# A helical minibinder against a FluMu N-terminal domain protein

The surface this minibinder covered on its target, a Mu-like prophage FluMu N-terminal domain-containing protein from Alphaproteobacteria, was mostly helical: a patch of alanines and valines, bordered by acidic side chains and a short loop. The 72-residue binder laid its second and third helices across it. All complexes described here were modeled, and the binding outcomes are predictions drawn from those models, not measurements.

Target sequence: MTGKFLIAATVAAGFWRCGRHFTESGIVVDGSDFTEEQWERLKAEAKLRVEEVPEDDDAGPDERAVRIAEGITTLSAEDFQRDGKPKLDSLNALLGDELGKITGAERDAVWRVVKEGGFEAPTASS

Starting binder: DDDDDDDDDDDDDDLEELDELAASLGGSALLRRLTRILKIFIKMAKTKRRKKRLIRIAKKTIIRVAARIAAQ

Predicted starting complex, target first:
Amino acid sequence: MTGKFLIAATVAAGFWRCGRHFTESGIVVDGSDFTEEQWERLKAEAKLRVEEVPEDDDAGPDERAVRIAEGITTLSAEDFQRDGKPKLDSLNALLGDELGKITGAERDAVWRVVKEGGFEAPTASS
Amino acid sequence: DDDDDDDDDDDDDDLEELDELAASLGGSALLRRLTRILKIFIKMAKTKRRKKRLIRIAKKTIIRVAARIAAQ
């Protein structure tokens, strides 16, 4: 199974199945969390509801933004501009094969978050 | 039995979980800084579905970076 699924118990106490405790409000699981046989058992269980969560068209941008932020934290002092922002050429050299061309707007948006998290460009000297 | 004084939808519990994960994997300055950054992405998410996705992405990222540090 691929994608995301909400599995909820139909009973207030919850229900254990396939090594997981499913609550009445439900938990979201990956299709890869269980084997095909386990999925057949989950779908067949009367005390569980299995609902397919629609594919999320936002997943790529979220993963992309996090990957850019991770890359910024690995850069050397020479990879940052004088104003403290990471150089766009350096980010594209690091991540461009993996993510495709990173735009200045993307770098700026991610950099704002990275700075808010307390990161500062490393210094090359005293 | 233990109650954190929060409602069922408390975002702070999810964010604390990330801090605990980073600490359990060594708690390096890089991991703590990365964790703070990831928490800000999560706070920016406007839907519960996007927040949960970002939390999963954050956990995977912390684990991956910790493994990279350990391999150095």

In each round, a script mutated the template, meaning the best design up to that point. Target residues are labeled as such, and all others belong to the binder.

## The nonpolar patch and its neighbors

Round 1 introduced L38R+F41S+R68Y, and predicted affinity was much lower. In the template, Phe41 on helix 2 lay against target Ala65, Val66, Ala69 and Val113, with Leu38 also covering target Val66. Arg68 on helix 3 paired with target Glu70. The variant could not be placed reliably, so its contacts were unknown, but trading nonpolar side chains for charged and polar ones plausibly left the patch poorly covered.

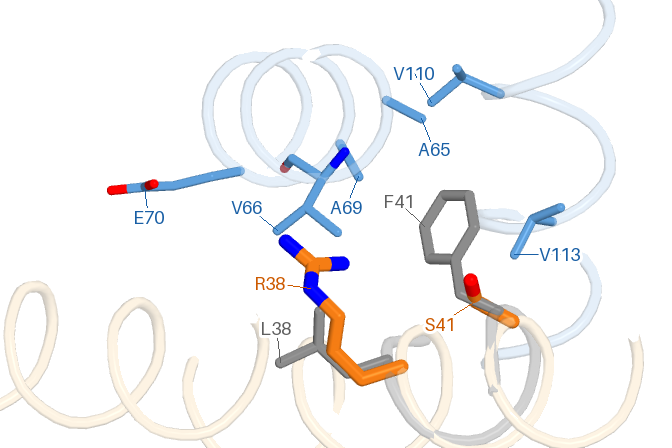
F41S and L38R, overlaid on the template's pose near target Ala65, Val66, Ala69 and Val113, with old side chains gray, new ones orange and target residues blue. Only one of the repeated predictions is pictured each time, with dashes for its possible hydrogen bonds; the description keeps to bonds found in a majority of the models.

Round 2 tried I37V+L38V+R53T+L54A, which underperformed badly in silico. Ile37 had rested on target Val114 and Gly117, whereas Val37 only grazed target Ala69 and Thr73 in a shifted pose. Thr53 and Ala54 lost touch with the target, and the salt bridges from Arg53 to target Asp56 and Asp62 disappeared, as did that of Arg50. Shortening so many side chains probably loosened both helices.

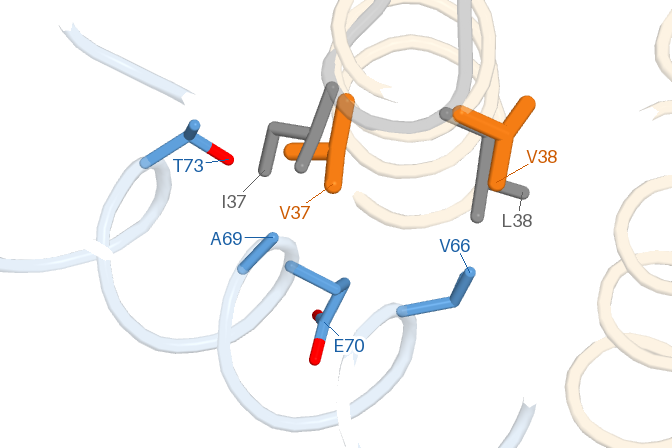
I37V and L38V near target Val66, Ala69 and Thr73, with the template overlaid on the new pose.

In round 3, I40V+F41I+L54N+R68Y gave a design expected to be a far weaker binder. No dependable pose emerged. Ile40 had met target Val113 and Glu116, and Leu54 had met target Asp62. As in round 1, both the Phe41 ring and the Arg68 charge were removed, so their contributions could not be separated.

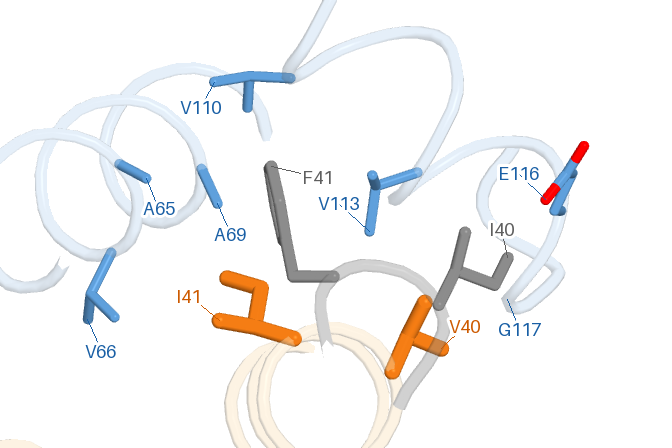
F41I and I40V beside target Ala65, Val66, Val113 and Glu116.

Round 4 made I37D+R49G+R53L, and predicted affinity fell sharply. Asp37 still touched target Val114, but put a carboxylate against a nonpolar side chain. Gly49 and Leu53 could not replace the arginines' salt bridges to target Asp56. The binder shifted and picked up contacts with target Leu6, Arg49 and Glu51, which apparently did not compensate.

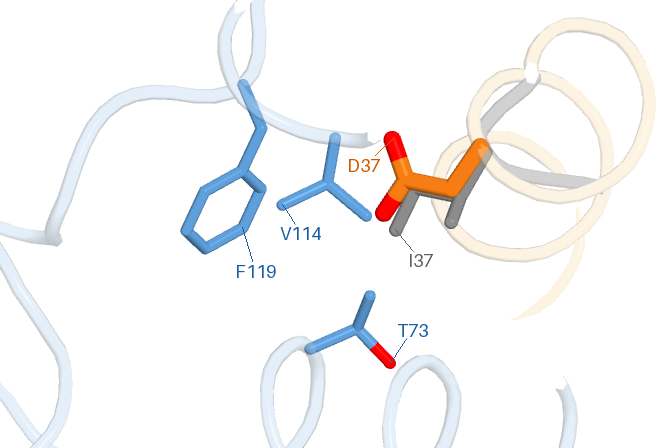
I37D near target Thr73, Val114 and Phe119, with the template overlaid on the new pose.

With I37L+L38F+R56N in round 5, predicted affinity was again much lower, and the model found no trustworthy placement. Arg56 had made no lasting contact, so suspicion fell on reshaping Ile37 and Leu38, which had fitted against target Val114 and Val66, respectively. Staying hydrophobic may not be enough when shape changes.

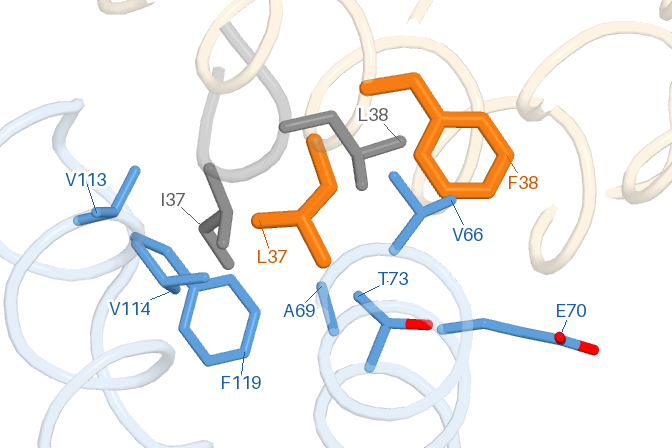
I37L and L38F among target Val66, Ala69, Val114 and Phe119.

## The rim around target Gly117 and the acidic border

Round 6 tested R36L+I40W+R50L, which underperformed in silico by a wide margin. Leu36 lost the arginine's hydrogen bond to the backbone of target Gly117. The bulky Trp40 sat on that glycine instead of target Val113 and Glu116, and the pose moved. On helix 3, Leu50 gave up the salt bridge to target Asp62.

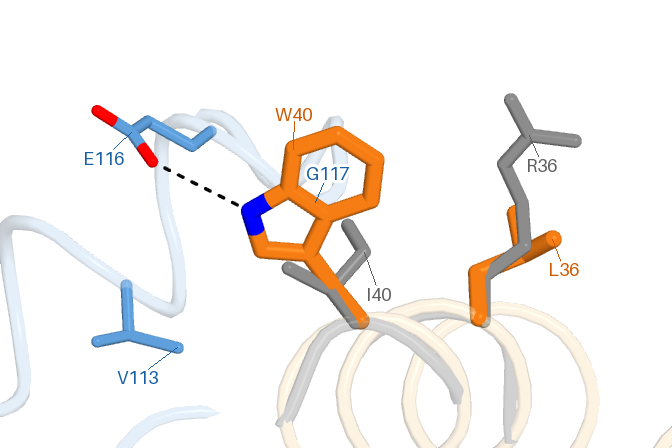
I40W and R36L near target Val113, Glu116 and Gly117, with the template overlaid on the new pose.

Round 7 brought R33E+R36S+L54I+R64K and left predicted affinity about the same, so the template stayed. Glu33 only brushed target Phe119, and Ser36 touched target Gly117 without the hydrogen bond, suggesting that these rim interactions were negotiable. Ile54 preserved the contact with target Asp62, and Lys64 the salt bridge to target Glu70.

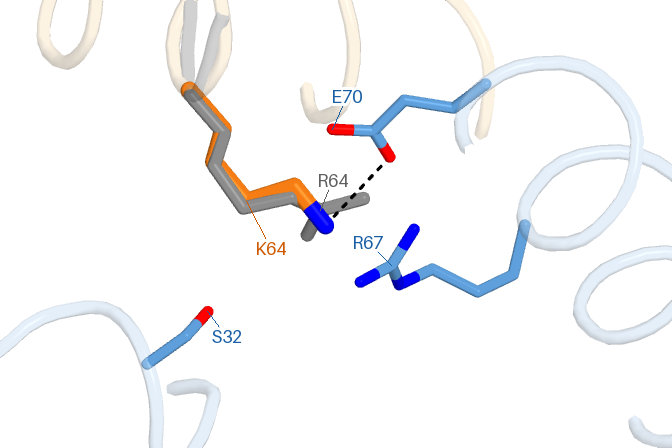
R64K near target Arg67 and Glu70, with the template overlaid on the new pose.

The round 8 variant, R49Y+R56E+R64V+R68L, was expected to be a much weaker binder. Val64 and Leu68 could not pair with target Glu70, and Tyr49 left target Asp56 for target Val28 and Val53. In the altered pose, Arg53 switched from target Asp62 to target Glu63. Stripping so much positive charge from helix 3 likely suited this acidic border poorly.

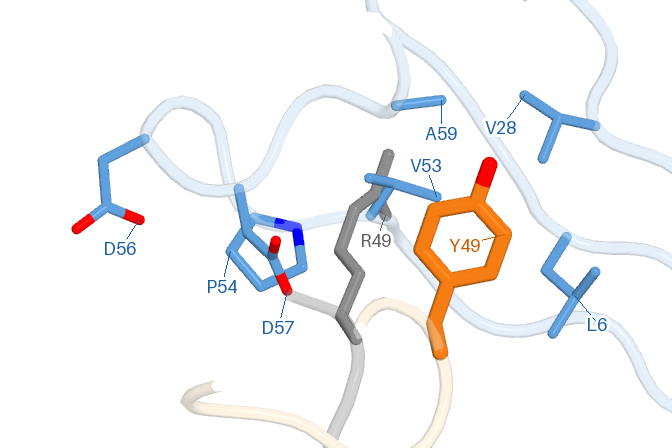
R49Y with target Val28, Val53 and Asp56.

Round 9 applied L30F+L34R+V65A, and predicted affinity dropped steeply. Leu34 and Val65 had both leaned on target Glu70. Arg34 now formed a salt bridge with it, but Arg64 and Arg68 lost theirs, while Phe30 and Ala65 made no stable contact. The new charge seemed to compete for a partner already taken.

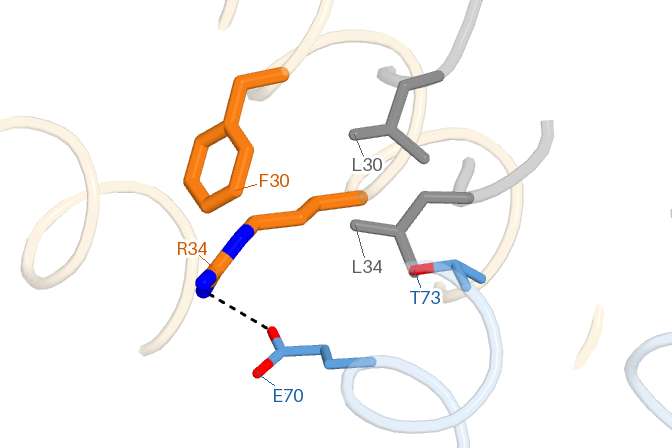
L34R and L30F beside target Glu70 and Thr73.

## Helix 2 across target Val66 and Val113

In round 10, L30E+I37V+L38R+R50K greatly underperformed in silico. Arg38 reached target Glu63 but also came near the like-charged target Arg67. The binder slid, Val37 moved onto target Ala69, Glu70 and Thr73, and rim contacts with target Gly117 and Phe119 were lost. Lys50 failed to hold target Asp62.

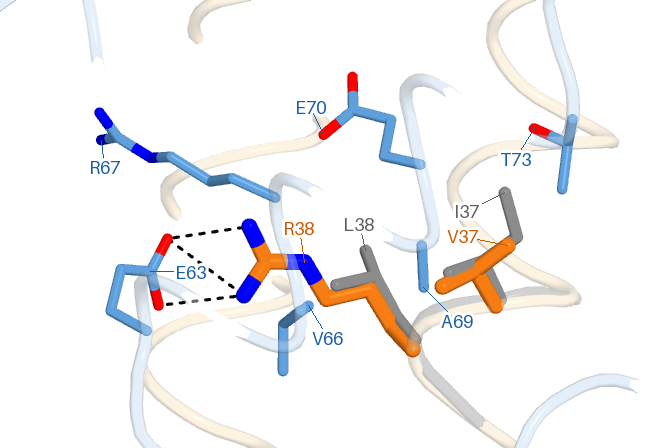
I37V and L38R near target Glu63, Val66, Arg67 and Ala69, with the template overlaid on the new pose.

Round 11 combined L30A+L38F+F41M+R53K, and predicted affinity was lower. Phe38 stayed on target Val66, and Met41 kept much of the ring's footprint but missed target Ala69. Lys53 retained the charge without the salt bridges, perhaps because it lacked arginine's reach and broad guanidinium group.

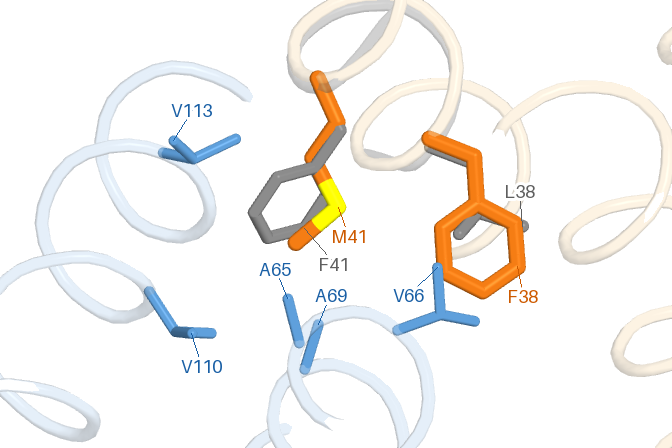
F41M and L38F near target Ala65, Val66, Ala69 and Val113, with the template overlaid on the new pose.

Round 12, R33K+L38N+M44Q+R49K, performed on a par with the template in silico and was not kept. The pose moved, and Gln44 exchanged methionine's contact with target Val113 for a hydrogen bond to target Glu116. Lys33 and Asn38 made only glancing contact, and Lys49 released target Asp56, hinting that this salt bridge was dispensable.

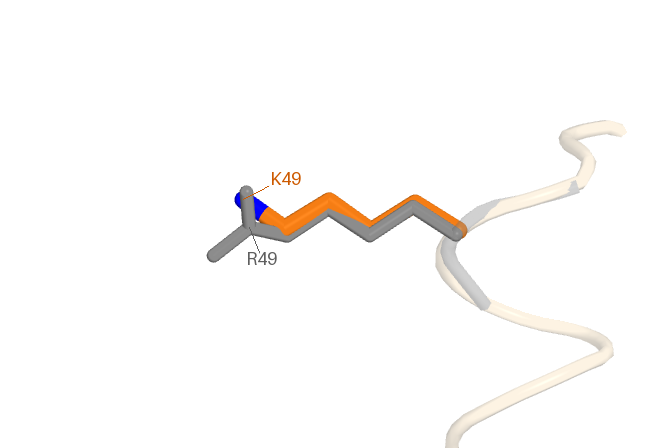
R49K, with the template overlaid on the new pose and no target residue near enough to draw.

For round 13, R36E+I37L+R50K+L54F, the expectation was a weaker binder. Leu37 spread over target Ala69, Thr73, Val114 and Phe119, Phe54 reached target Val66, and Lys50 kept its salt bridge. However, Glu36 disengaged and the binder shifted, with Arg53 leaving target Asp58 and Ala59. Wider local contact may have come at the expense of overall fit.

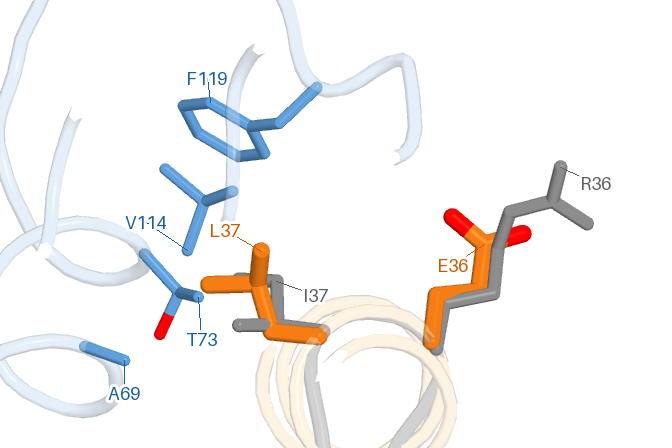
I37L and R36E near target Ala69, Thr73, Val114 and Phe119, with the template overlaid on the new pose.

Round 14 used R36L+I37V+R53N+R64K and underperformed in silico. Val37 kept target Val114 but not target Gly117, which Leu36 merely skimmed. Lys64 still paired with target Glu70. The short, neutral Asn53 could form no salt bridges, a plausible cost, although it was not tested alone.

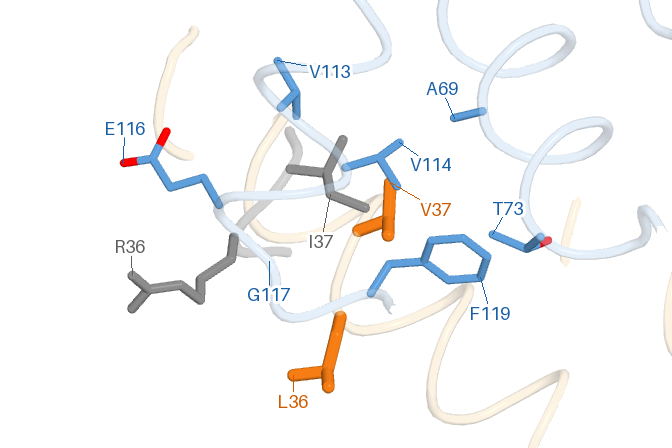
I37V and R36L beside target Val114, Gly117 and Phe119.

Round 15 introduced R33Q+L34M+I40V, and predicted affinity was higher, making this the new template. Gln33 stayed against target Phe119, and the smaller Val40 still met target Val113 and Glu116. Met34 kept target Glu70 and extended to target Ala69, while Arg36 lost its hydrogen bond. Flexible methionine may have filled the edge of the patch better, but the gain belonged to the mutations jointly.

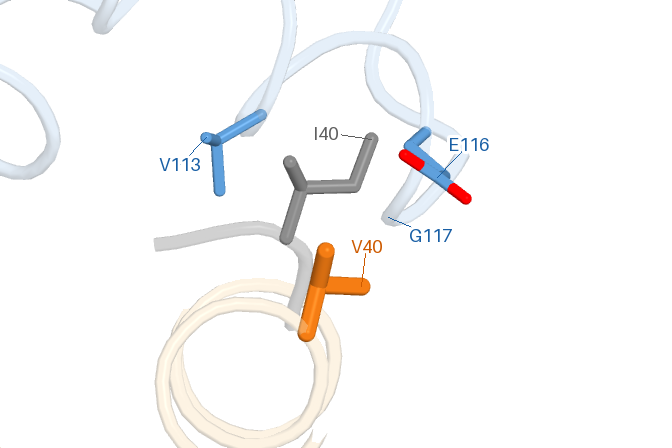
I40V beside target Val113, Glu116 and Gly117.

## Helix 3 and the periphery

Round 16 tried D1S+D14R+L30E+R49K, which outperformed the template in silico and replaced it. Positions 1 and 14 had no lasting contact before or after. Glu30 lightly touched target Thr73 and Thr74, and Lys49 grazed target Asp56, where the template's Arg49 had no stable partner. These contacts did not explain the gain. A less acidic N-terminal stretch might have eased repulsion from the acidic surface.

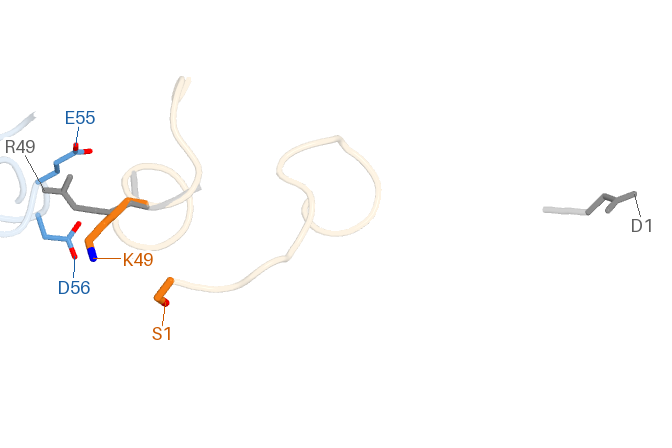
R49K and D1S, with target Glu55 and Asp56.

After L38V+K49A+R64G in round 17, predicted affinity was essentially unchanged, and the template was retained. Val38 drew back from target Val66, and Ala49 and Gly64 had no stable contacts. Arg64 had been near both target Glu70 and target Arg67, so removing it perhaps canceled an attraction and a repulsion together.

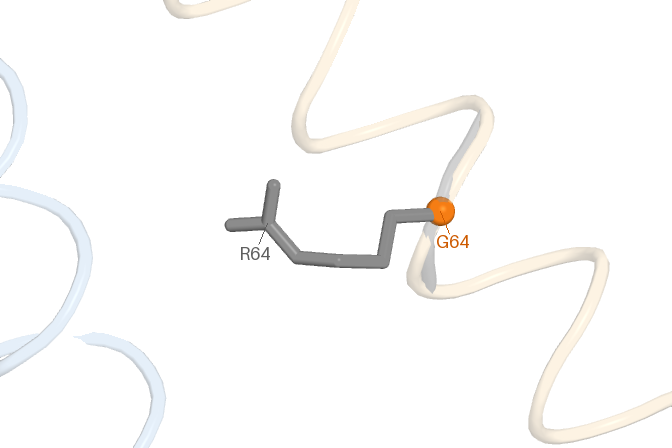
R64G, with the template overlaid on the new pose and no target residue within drawing range.

Round 18 made E30D+K49R+I57M+R68Y, yielding a design expected to be a weaker binder. Ile57 had spanned target Asp62, Glu63 and Val66, but Met57 missed the valine. Tyr68 traded the salt bridge with target Glu70 for contact with target Thr74, and Lys60 lost its pairing with target Glu63. Both nonpolar fit and charge pairing probably suffered.

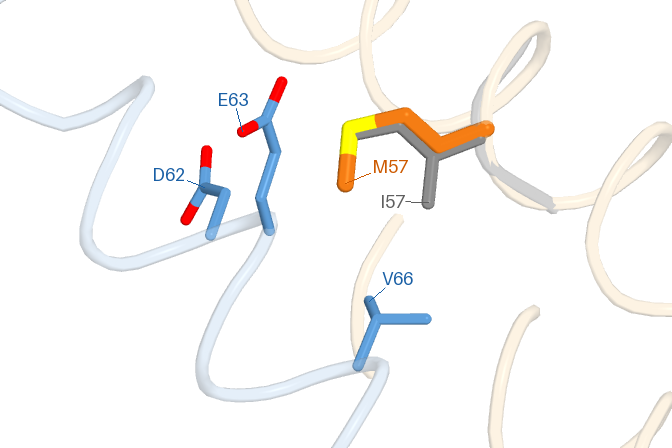
I57M near target Asp62, Glu63 and Val66, with the template overlaid on the new pose.

In round 19, V40L+R56W+I57A+R64H lowered predicted affinity. Leu40 kept valine's contacts, Trp56 found target Pro54, and His64 hydrogen-bonded to target Glu70. Ala57 retained only target Glu63, while Arg53 and Lys60 lost salt bridges to target Asp62 and Glu63, respectively. This suggested that Ile57 helped seat helix 3 for its charged neighbors.

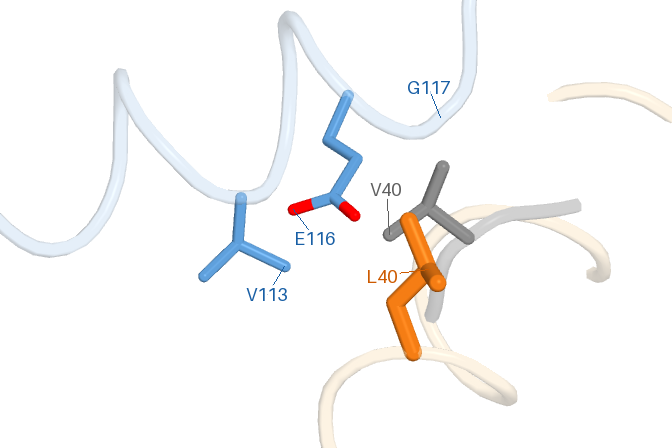
V40L beside target Val113, Glu116 and Gly117.

## The whole interface

The best design was the round 16 template, carrying D1S+D14R+L30E+R33Q+L34M+I40V+R49K. Its interface was modeled with confidence, and it was expected to be a stronger binder than the starting design.

Final binder: SDDDDDDDDDDDDRLEELDELAASLGGSAELRQMTRILKVFIKMAKTKKRKKRLIRIAKKTIIRVAARIAAQ

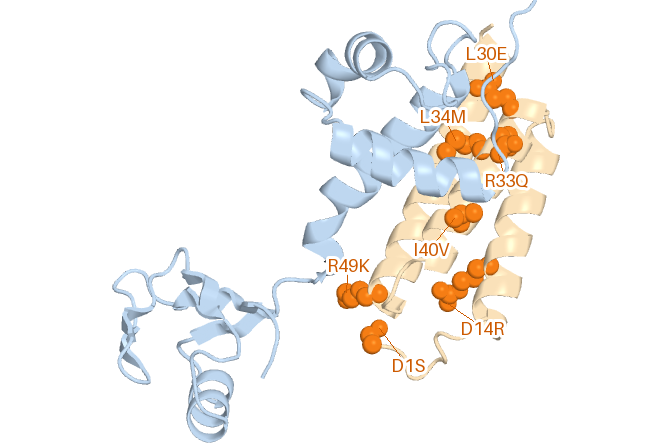
The final complex, with the target pale blue, the binder pale orange and side chains that differ from the start as orange spheres.

The predictions favored a closely fitted nonpolar core: aromatic Phe41 over target Ala65, Val66, Ala69 and Val113, with branched Ile37 on target Val114 and Ile57 on target Val66. Around it they favored positive side chains, with Arg50 and Arg53 at target Asp62, Arg53 also at target Asp56, Lys60 at target Glu63 and Arg68 at target Glu70. Every variant altering binder position 37, 41, 50, 53, 57 or 68 underperformed in silico, although always alongside other mutations.

At the edges, the predictions favored Gln33, Met34 and Val40 as a set, and tolerated some substitutions at binder positions 36, 38, 44, 49, 54 and 64. They argued against reshaping the core, placing charge at 37 or 38, crowding 38 or 40 with aromatic rings, adding a rival arginine at 34, and broadly removing positive charge from helix 3.